Designing a nanobody against a bacterial carboxymuconolactone decarboxylase-like protein

Our starting design is a 115-residue nanobody, and it sits against two helices and the neighbouring loops of a bacterial carboxymuconolactone decarboxylase-like domain-containing protein. Every structure and effect we discuss comes from a computed model of the interface, with nothing measured.

The target sequence: MSTEHIASPRAAAAHFTPELTALIEDPLYSERVWDDTRLSPRDRSIATLAAIVALYRPDELRAQLRRAVGNGLTLPEISALITHTAFYGGFPAAISASVIAHEVLGPVS

The starting nanobody: QVQLVESGGGLVQAGGSLRLSCAASGFTISTYDNYWYRQAPGKEREWVAAISAKDGKKEYADSVKGRFTISRDNAKNTVYLQMNSLKPEDTAVYYCYVVNTEQYWGQGTQVTVSA

The predicted pose of the binder on its target:
């Protein structure tokens, strides 16, 4: 009976902001941004990772790290990106992001 | 012609062993960091093991530590994944990945562990 739980912030957000949840889940909005060729999927992933690291959004970081690899970023490039972001978004958030990236993607020499 | 090819997958009983190979041609595999990833049906591709080009340091995901060993044979231009004490949860397509300034992925090899 009570074994189903709201497992994520997105699911929990539906209770107070249902319109926000509907927009997040609308593939038309998501596809319009990511499919817009003025900025490549690779460049969009760089921008997304930089924002997520700097704003310290670990709840999205795992998925976006995987997406970035799928969009062509290499592990050394992601390492350099996190390092670069530390100088503009703060070292503690970047260190936390580095720990998560290691768990998801493995080490970088 | 640059190529990265996995082999050695197959069906094995739980508790058994397999050795995967990742053979490179057209480049020297030892100058790249080498990784194994795996992807079970309906799941995200996940990191399994790595060996560093720089110093040969090996690292493993927690789920495989003590059971899997990554190694490299420079004379054969090949990276291996020795998988021991296999569990049904290890069932996946296993991918070889190598990177320095360039990156290459293999095509994948299926590993199926039956109960």
């Amino acid at each position: 009976m009570s074994t189903e739980h709201i497992a994520s912030p997105r699911a929990a957000a539906a209770h107070f902001t249902p319109e926000l949840t509907a927009l997040i889940e609308d593939p038309l909005y998501s596809e319009r941004v990511w499919d817009d060729t003025r900025l490549s999927p690779r460049d969009r992933s760089i921008a997304t990772l930089a924002a997520i690291v700097a704003l310290y959004r670990p709840d999205e970081l795992r998925a976006q790290l995987r997406r970035a690899v799928g969009n062509g970023l290499t592990l050394p490039e992601i390492s350099a990106l996190i390092t670069h972001t530390a100088f503009y978004g703060g070292f503690p958030a970047a260190i936390s992001a580095s720990v998560i990236a290691h768990e998801v993607l493995g080490p970088v020499s | 012609q640059v190529q990265l090819v996995e082999s050695g997958g197959g069906l094995v009983q739980a508790g058994g062993s397999l050795r995967l190979s990742c053979a490179a041609s057209g480049f020297t595999i030892s100058t790249y960091d080498n990784y194994w990833y795996r992807q079970a049906p309906g799941k995200e591709r996940e990191w399994v093991a790595a060996i560093s080009a720089k110093d040969g340091k090996k690292e493993y995901a927690d789920s495989v530590k003590g059971r899997f060993t990554i190694s490299r044979d420079n004379a054969k231009n090949t990276v291996y994944l020795q998988m021991n004490s296999l569990k049904p949860e290890d069932t996946a397509v296993y991918y070889c990945y190598v990177v320095n300034t360039e990156q290459y992925w293999g095509q994948g090899t299926q590993v199926t562990v039956s109960a």

Numbering runs sequentially along each chain, without an antibody scheme. The nanobody's Tyr35, Trp47, Ala50 and Glu59 surround target Pro107. Tyr35 and Tyr37 hydrogen-bond to the target backbone at Pro107 and Leu105, Glu59 to target His102, and Asp33 and Ser52 to target Ser109. From CDR3, Tyr97, Val99 and Gln103 cover the target stretch Thr74, Leu75 and Pro76. Substitutions are always in the nanobody.

1. We begin with Asp33→Asn, Tyr35→Phe and Tyr97→His, which greatly underperform the start in silico. No reliable pose emerges. Phenylalanine lacks the hydroxyl that reaches the target backbone at Pro107, and histidine offers target Leu75 a more polar partner; either could matter.

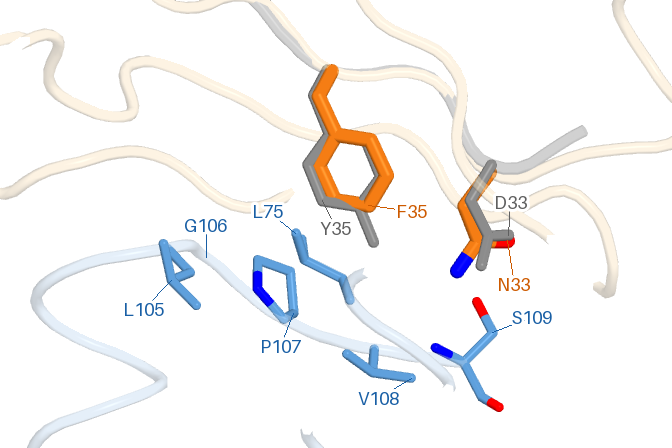
Tyr35→Phe and Asp33→Asn on the earlier pose near target Leu75, Pro107 and Ser109, with old side chains gray, new ones orange and the target blue. Here and below, any dashes link polar atoms that lie close in one sampled model; the description keeps to bonds found in a majority of the models.

2. Asp33→Leu, Ala50→Tyr and Ala53→Leu also underperform the start by a wide margin. Leucine cannot keep Asp33's hydrogen bond to target Ser109, and tyrosine may crowd target Pro107 where alanine fits. Without a dependable pose, these remain inferences.

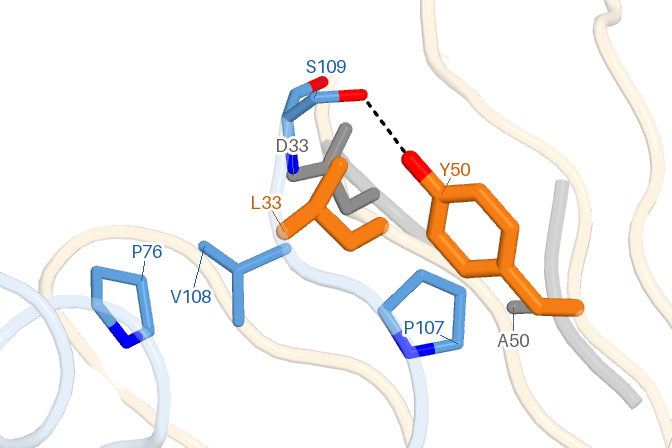
Ala50→Tyr and Asp33→Leu beside target Pro107 and Ser109.

3. With Tyr35→Trp, Val99→Trp and Asn100→Trp, the design falls far below the start in silico. The model cannot place it confidently. Three large rings may be too much for the space around target Thr74, Pro76 and Pro107.

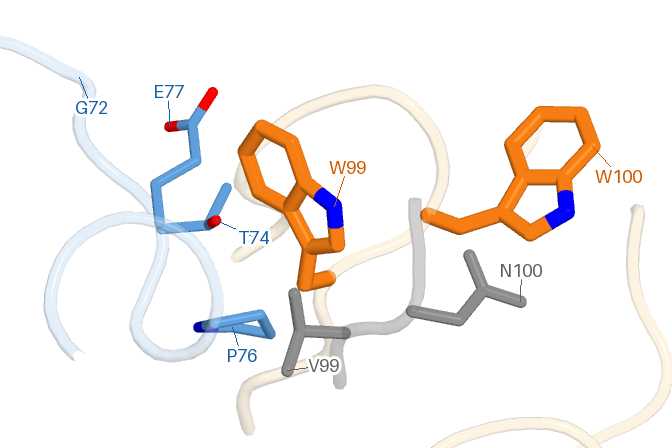
Val99→Trp and Asn100→Trp on the earlier pose, by target Thr74 and Pro76.

4. Next come Tyr35→Ile, Ala50→Asp and Glu59→Val, which heavily underperform the start. All three original residues touch target Pro107. Giving up hydrogen bonds to the target at Pro107 and His102, while putting a charge against the proline, plausibly explains why no pose settles.

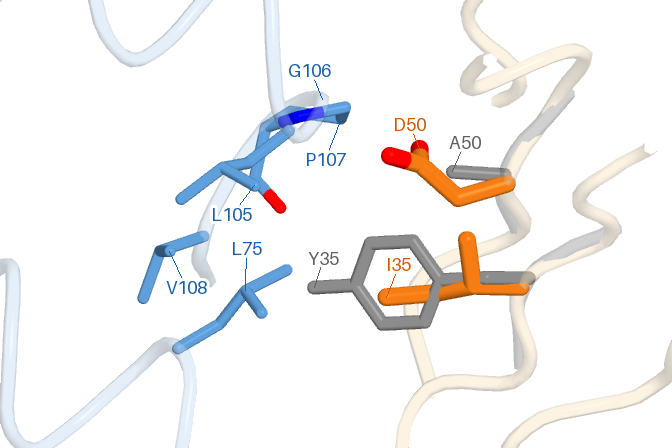
Tyr35→Ile and Ala50→Asp on the earlier pose, near target Leu75 and Pro107.

5. Glu59→Met, Asn100→His and Gln103→Thr leave us far behind the start in silico. The placement is uncertain. Methionine cannot replace the carboxylate's bond to target His102, and threonine may be too short to reach the target backbone at Gly72 as glutamine does.

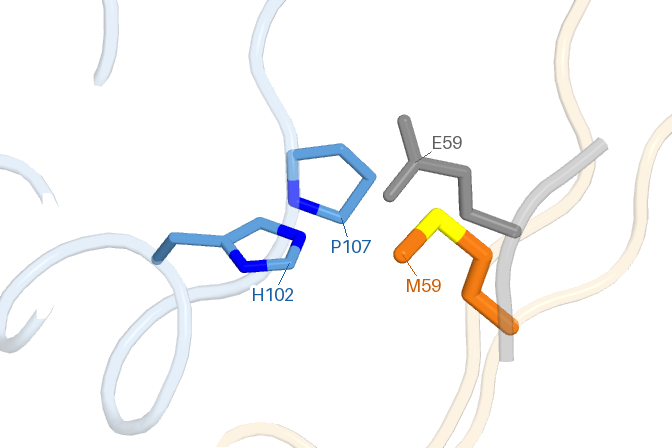
Glu59→Met beside target His102 and Pro107.

6. Within CDR3, Tyr97→Asn, Val99→Ser and Gln103→Arg underperform the start severely. No trustworthy pose results. The smaller, polar residues at 97 and 99 probably offer too little nonpolar surface to target Leu75 and Pro76.

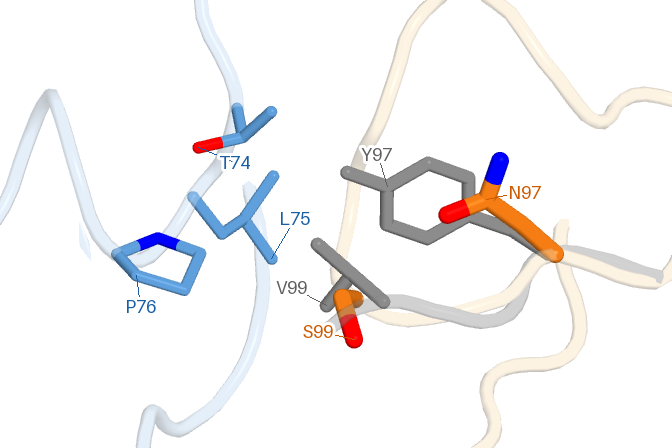
Val99→Ser and Tyr97→Asn on the earlier pose, facing target Thr74, Leu75 and Pro76.

7. Ala53→Lys, Val99→Thr and Thr101→Lys outperform the start in silico, and we carry all three forward. Threonine, shaped much like valine, stays against target Pro76 but gives up packing on Thr74. Lys53 and Lys101 only graze target Ser109 and Thr74, respectively. Elsewhere, hydrogen bonds appear from the nanobody's Arg45 backbone to target Arg66, and from its Gln103 to the target backbone at Leu73. The gain may therefore be indirect, and no single substitution can claim it.

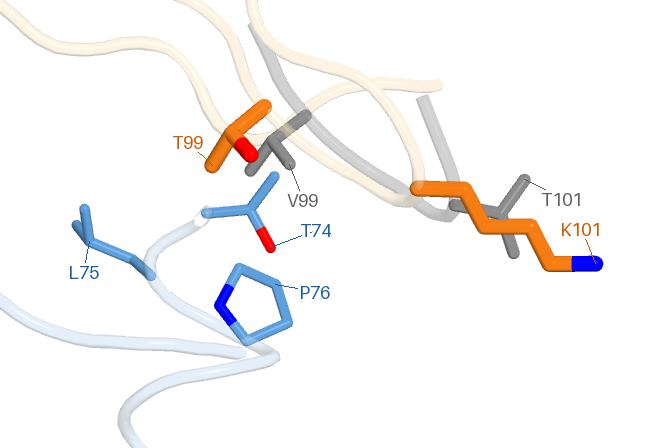
Val99→Thr and Thr101→Lys near target Thr74, Leu75 and Pro76.

8. Tyr35→Ala, Glu59→Asp and Thr99→Ile greatly underperform the best design so far, now design 7. The model finds no convincing pose. Alanine removes the ring lying against target Leu75 and Pro107, and aspartate may fall short of target His102.

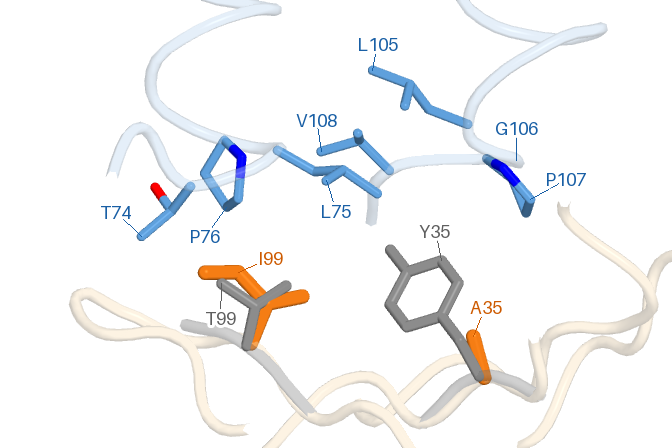
Tyr35→Ala and Thr99→Ile on the earlier pose, by target Leu75, Pro76 and Pro107.

9. For Asp33→Ser, Glu59→Asp and Thr99→Phe, the computed result is far below design 7. Asp33 there hydrogen-bonds to both side chain and backbone of target Ser109. Shortening both acids may weaken polar contacts, and phenylalanine may crowd target Pro76, but the pose is too uncertain to tell.

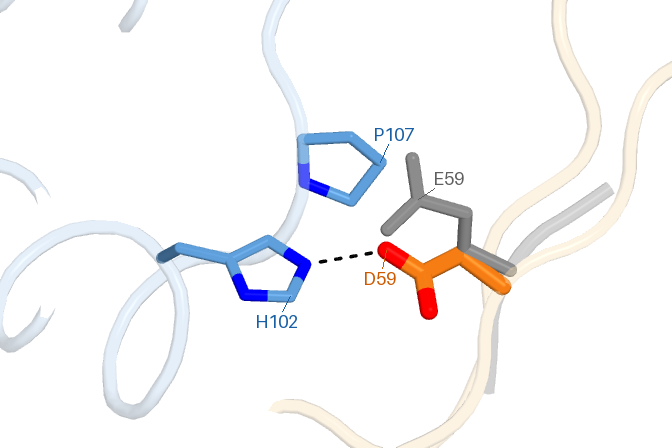
Glu59→Asp next to target His102 and Pro107.

10. Lys53→Ser, Asn100→Glu and Glu102→Ser underperform design 7 by a long way. The original residues only brush target Ser109, Thr74 and Pro76, so the contacts do not explain why a confident pose disappears.

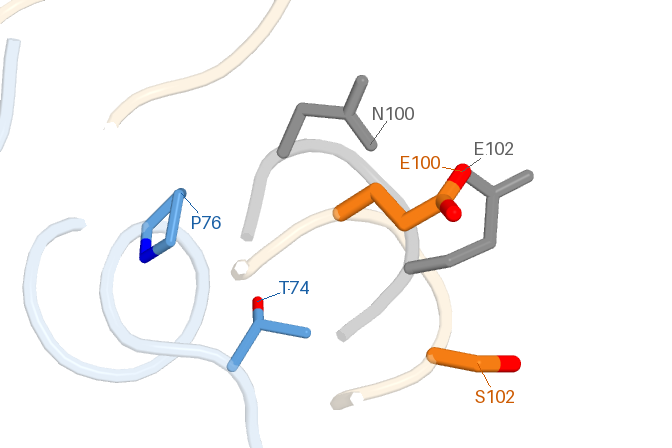
Asn100→Glu and Glu102→Ser on the earlier pose, near target Thr74 and Pro76.

11. Combining Asp33→Asn, Tyr35→Trp and Tyr97→Ile, we fall well short of design 7 in silico. No stable placement is predicted. Both tyrosines rest on target Leu75, and the differently shaped replacements may fit it poorly, while also losing Tyr35's hydroxyl.

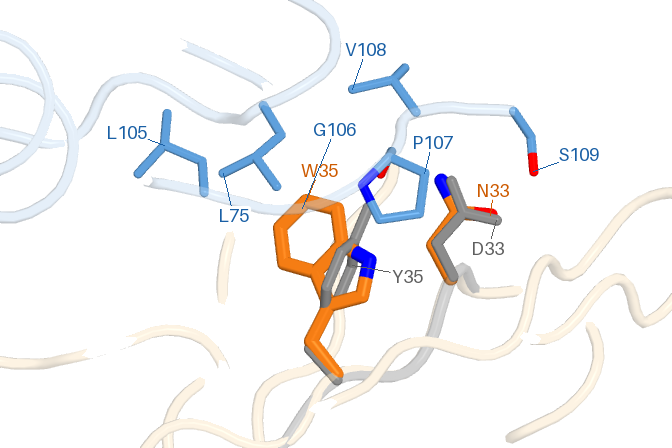
Tyr35→Trp and Asp33→Asn on the earlier pose, beside target Leu75, Pro107 and Ser109.

12. Asp33→Asn, Ser52→Ile and Gln103→Glu sharply underperform design 7. The pose is unresolved. Positions 33 and 52 both hydrogen-bond to target Ser109 in design 7, and both are altered. Glutamate also lacks the amide donor that Gln103 probably offers the target backbone at Leu73.

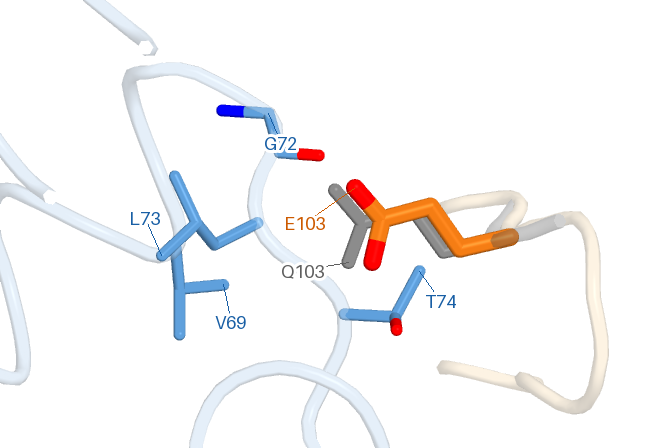
Gln103→Glu on the earlier pose, near target Gly72, Leu73 and Thr74.

13. With Ser52→Lys, Asn100→Ser and Lys101→Tyr, the design drops far below design 7 in silico. Again the model cannot place it. A long lysine may be awkward where serine bonds to target Ser109; the other two positions have only glancing contacts and offer little explanation.

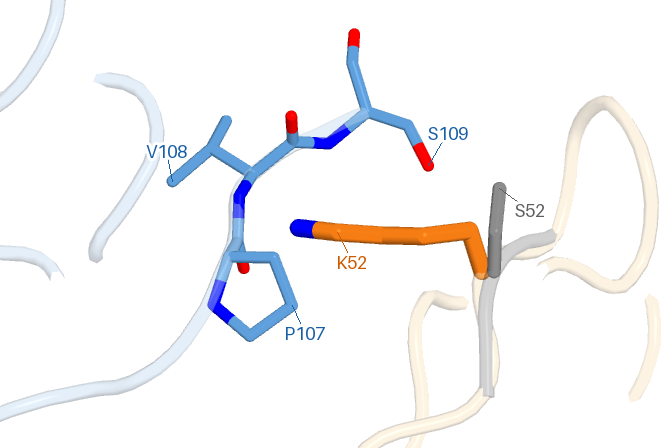
Ser52→Lys on the earlier pose, by target Pro107, Val108 and Ser109.

14. Asp33→Thr, Ser52→His and Tyr97→Met outperform design 7 in silico, and all three stay in the new best design so far. Thr33 keeps a hydrogen bond to target Ser109, though not the one to its backbone. His52 trades serine's bond to Ser109 for packing on target Pro107, and flexible Met97 still covers target Leu75. The nanobody's Glu44 and Trp47 gain contacts with target Arg67 and Glu103, respectively. Its Gln103 shifts its backbone partner from target Leu73 to Leu75, and its Arg45 loses the bond to target Arg66. Broader packing may outweigh the lost bonds, though the credit belongs to the group.

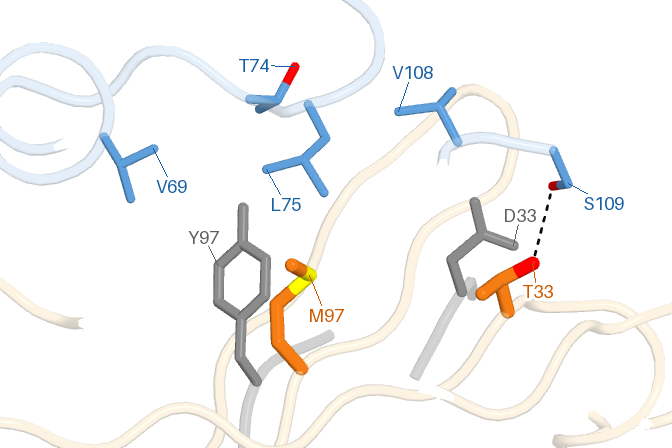
Asp33→Thr and Tyr97→Met near target Leu75 and Ser109.

15. Tyr35→Phe, Glu59→Asp and Asn100→Asp greatly underperform design 14. The nanobody takes a different pose. Phe35 leaves target Leu75 and Pro107 for Val69 and Leu105, and Asp59 leaves target His102 for a salt bridge with Arg66. Asp100 bonds to target Ser109 and, backbone to backbone, to Leu75. These new contacts apparently do not compensate for the original arrangement.

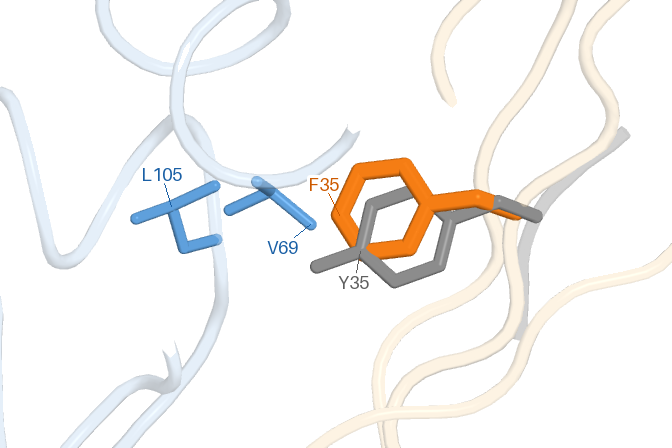
Tyr35→Phe by target Val69 and Leu105, with the old binder laid onto the new pose.

16. Ile29→Phe, His52→Asn and Gln103→Glu put us far behind design 14 in silico. No credible pose remains. Ile29 has no steady target contact, but the other substitutions remove the ring against target Pro107 and the likely donor to the target backbone at Leu75.

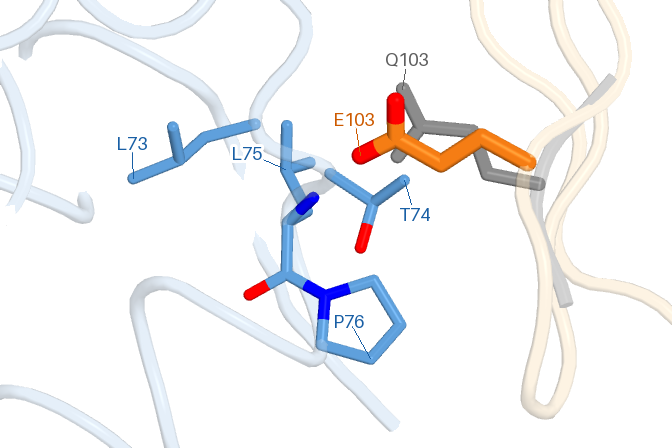
Gln103→Glu on the earlier pose, beside target Thr74 and Leu75.

17. Three aromatic substitutions, Tyr35→Trp, His52→Tyr and Lys53→Tyr, underperform design 14. The pose changes: Trp35 now lies on target Arg66, Val104 and Leu105, while Tyr52 bonds to Arg66 and touches Val104. Tyr53 meets target Pro107, where Lys53 touched Ser109. The larger rings seem to find surface elsewhere at the cost of Tyr35's backbone bond.

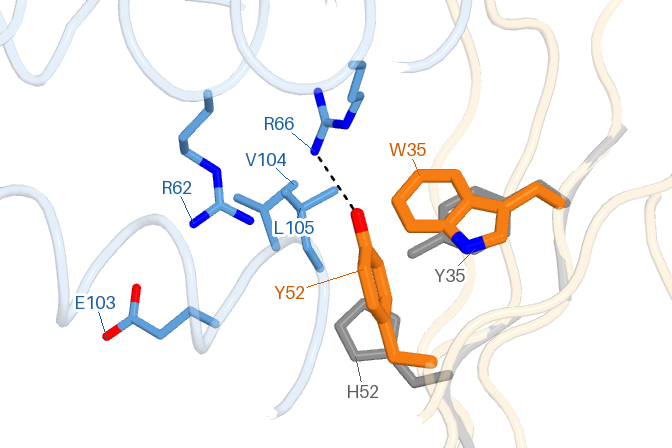
Tyr35→Trp and His52→Tyr near target Arg66, Val104 and Leu105, with the old binder laid onto the new pose.

18. Tyr35→Ile, Glu59→Met and Thr99→Ile underperform design 14 by a large margin. The model offers no firm placement. These nonpolar side chains cannot hydrogen-bond to the target at Pro107 and His102, which suggests that added hydrophobicity is no replacement here.

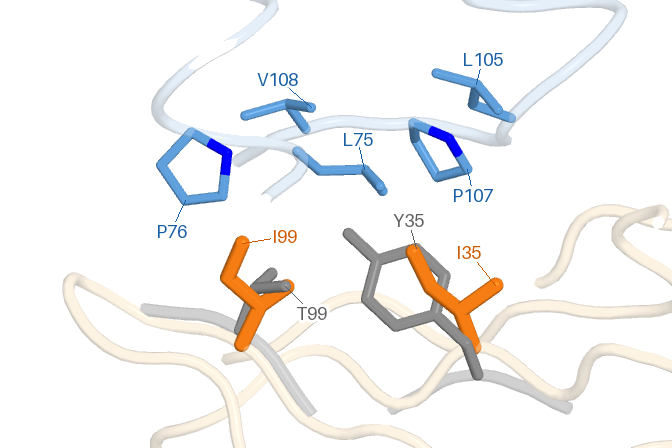
Tyr35→Ile and Thr99→Ile on the earlier pose, near target Leu75, Pro76 and Pro107.

19. Tyr35→Met, Lys53→Leu and Gln103→His fall far below design 14 in silico. In a changed pose, Met35 only skims target Val104 and Leu105, and Leu53 has no lasting contact. His103 rests on target Thr74 and Leu75 without glutamine's hydrogen bond. Losing the backbone bonds from both 35 and 103 may let the nanobody shift.

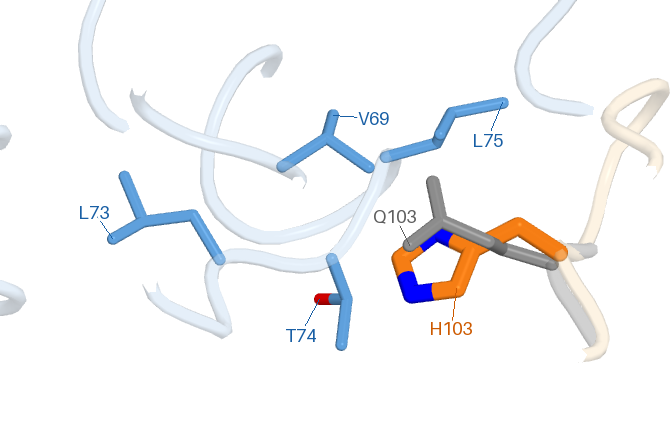
Gln103→His by target Thr74 and Leu75, with the old binder laid onto the new pose.

The best overall is design 14, which far outperforms the start in silico and has a confidently predicted interface. It carries Asp33→Thr, Ser52→His, Ala53→Lys, Tyr97→Met, Val99→Thr and Thr101→Lys.

Its sequence: QVQLVESGGGLVQAGGSLRLSCAASGFTISTYTNYWYRQAPGKEREWVAAIHKKDGKKEYADSVKGRFTISRDNAKNTVYLQMNSLKPEDTAVYYCMVTNKEQYWGQGTQVTVSA

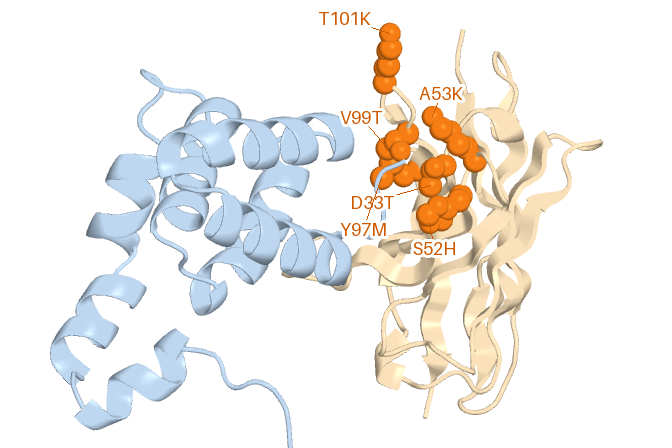
The final complex, with the target pale blue, the nanobody pale orange and side chains that differ from the start as orange spheres.

So what does this target want? Since substitutions always come in groups, our conclusions about single positions are inferences. The predictions favor enclosing target Pro107 with the nanobody's Tyr35, Trp47, a small Ala50, His52 and Glu59. Tyr35 supplies both a ring and a hydroxyl, and Glu59 has the length and charge to reach target His102; every design replacing either underperforms. Tyr37 and Trp47, never varied, hold target Leu105.

On the other side, the predictions favor a flexible, nonpolar Met97 on target Leu75, a compact Thr99 on Pro76, and Gln103 with an amide for the target backbone. Near target Ser109, they favor a hydrogen-bonding Thr33 alongside Lys53. They argue against bulky residues at 50 and 99, small polar ones at 97, replacing Asn100 or Gln103, and trading the hydrogen bonds of Tyr35 and Glu59 for nonpolar contact alone.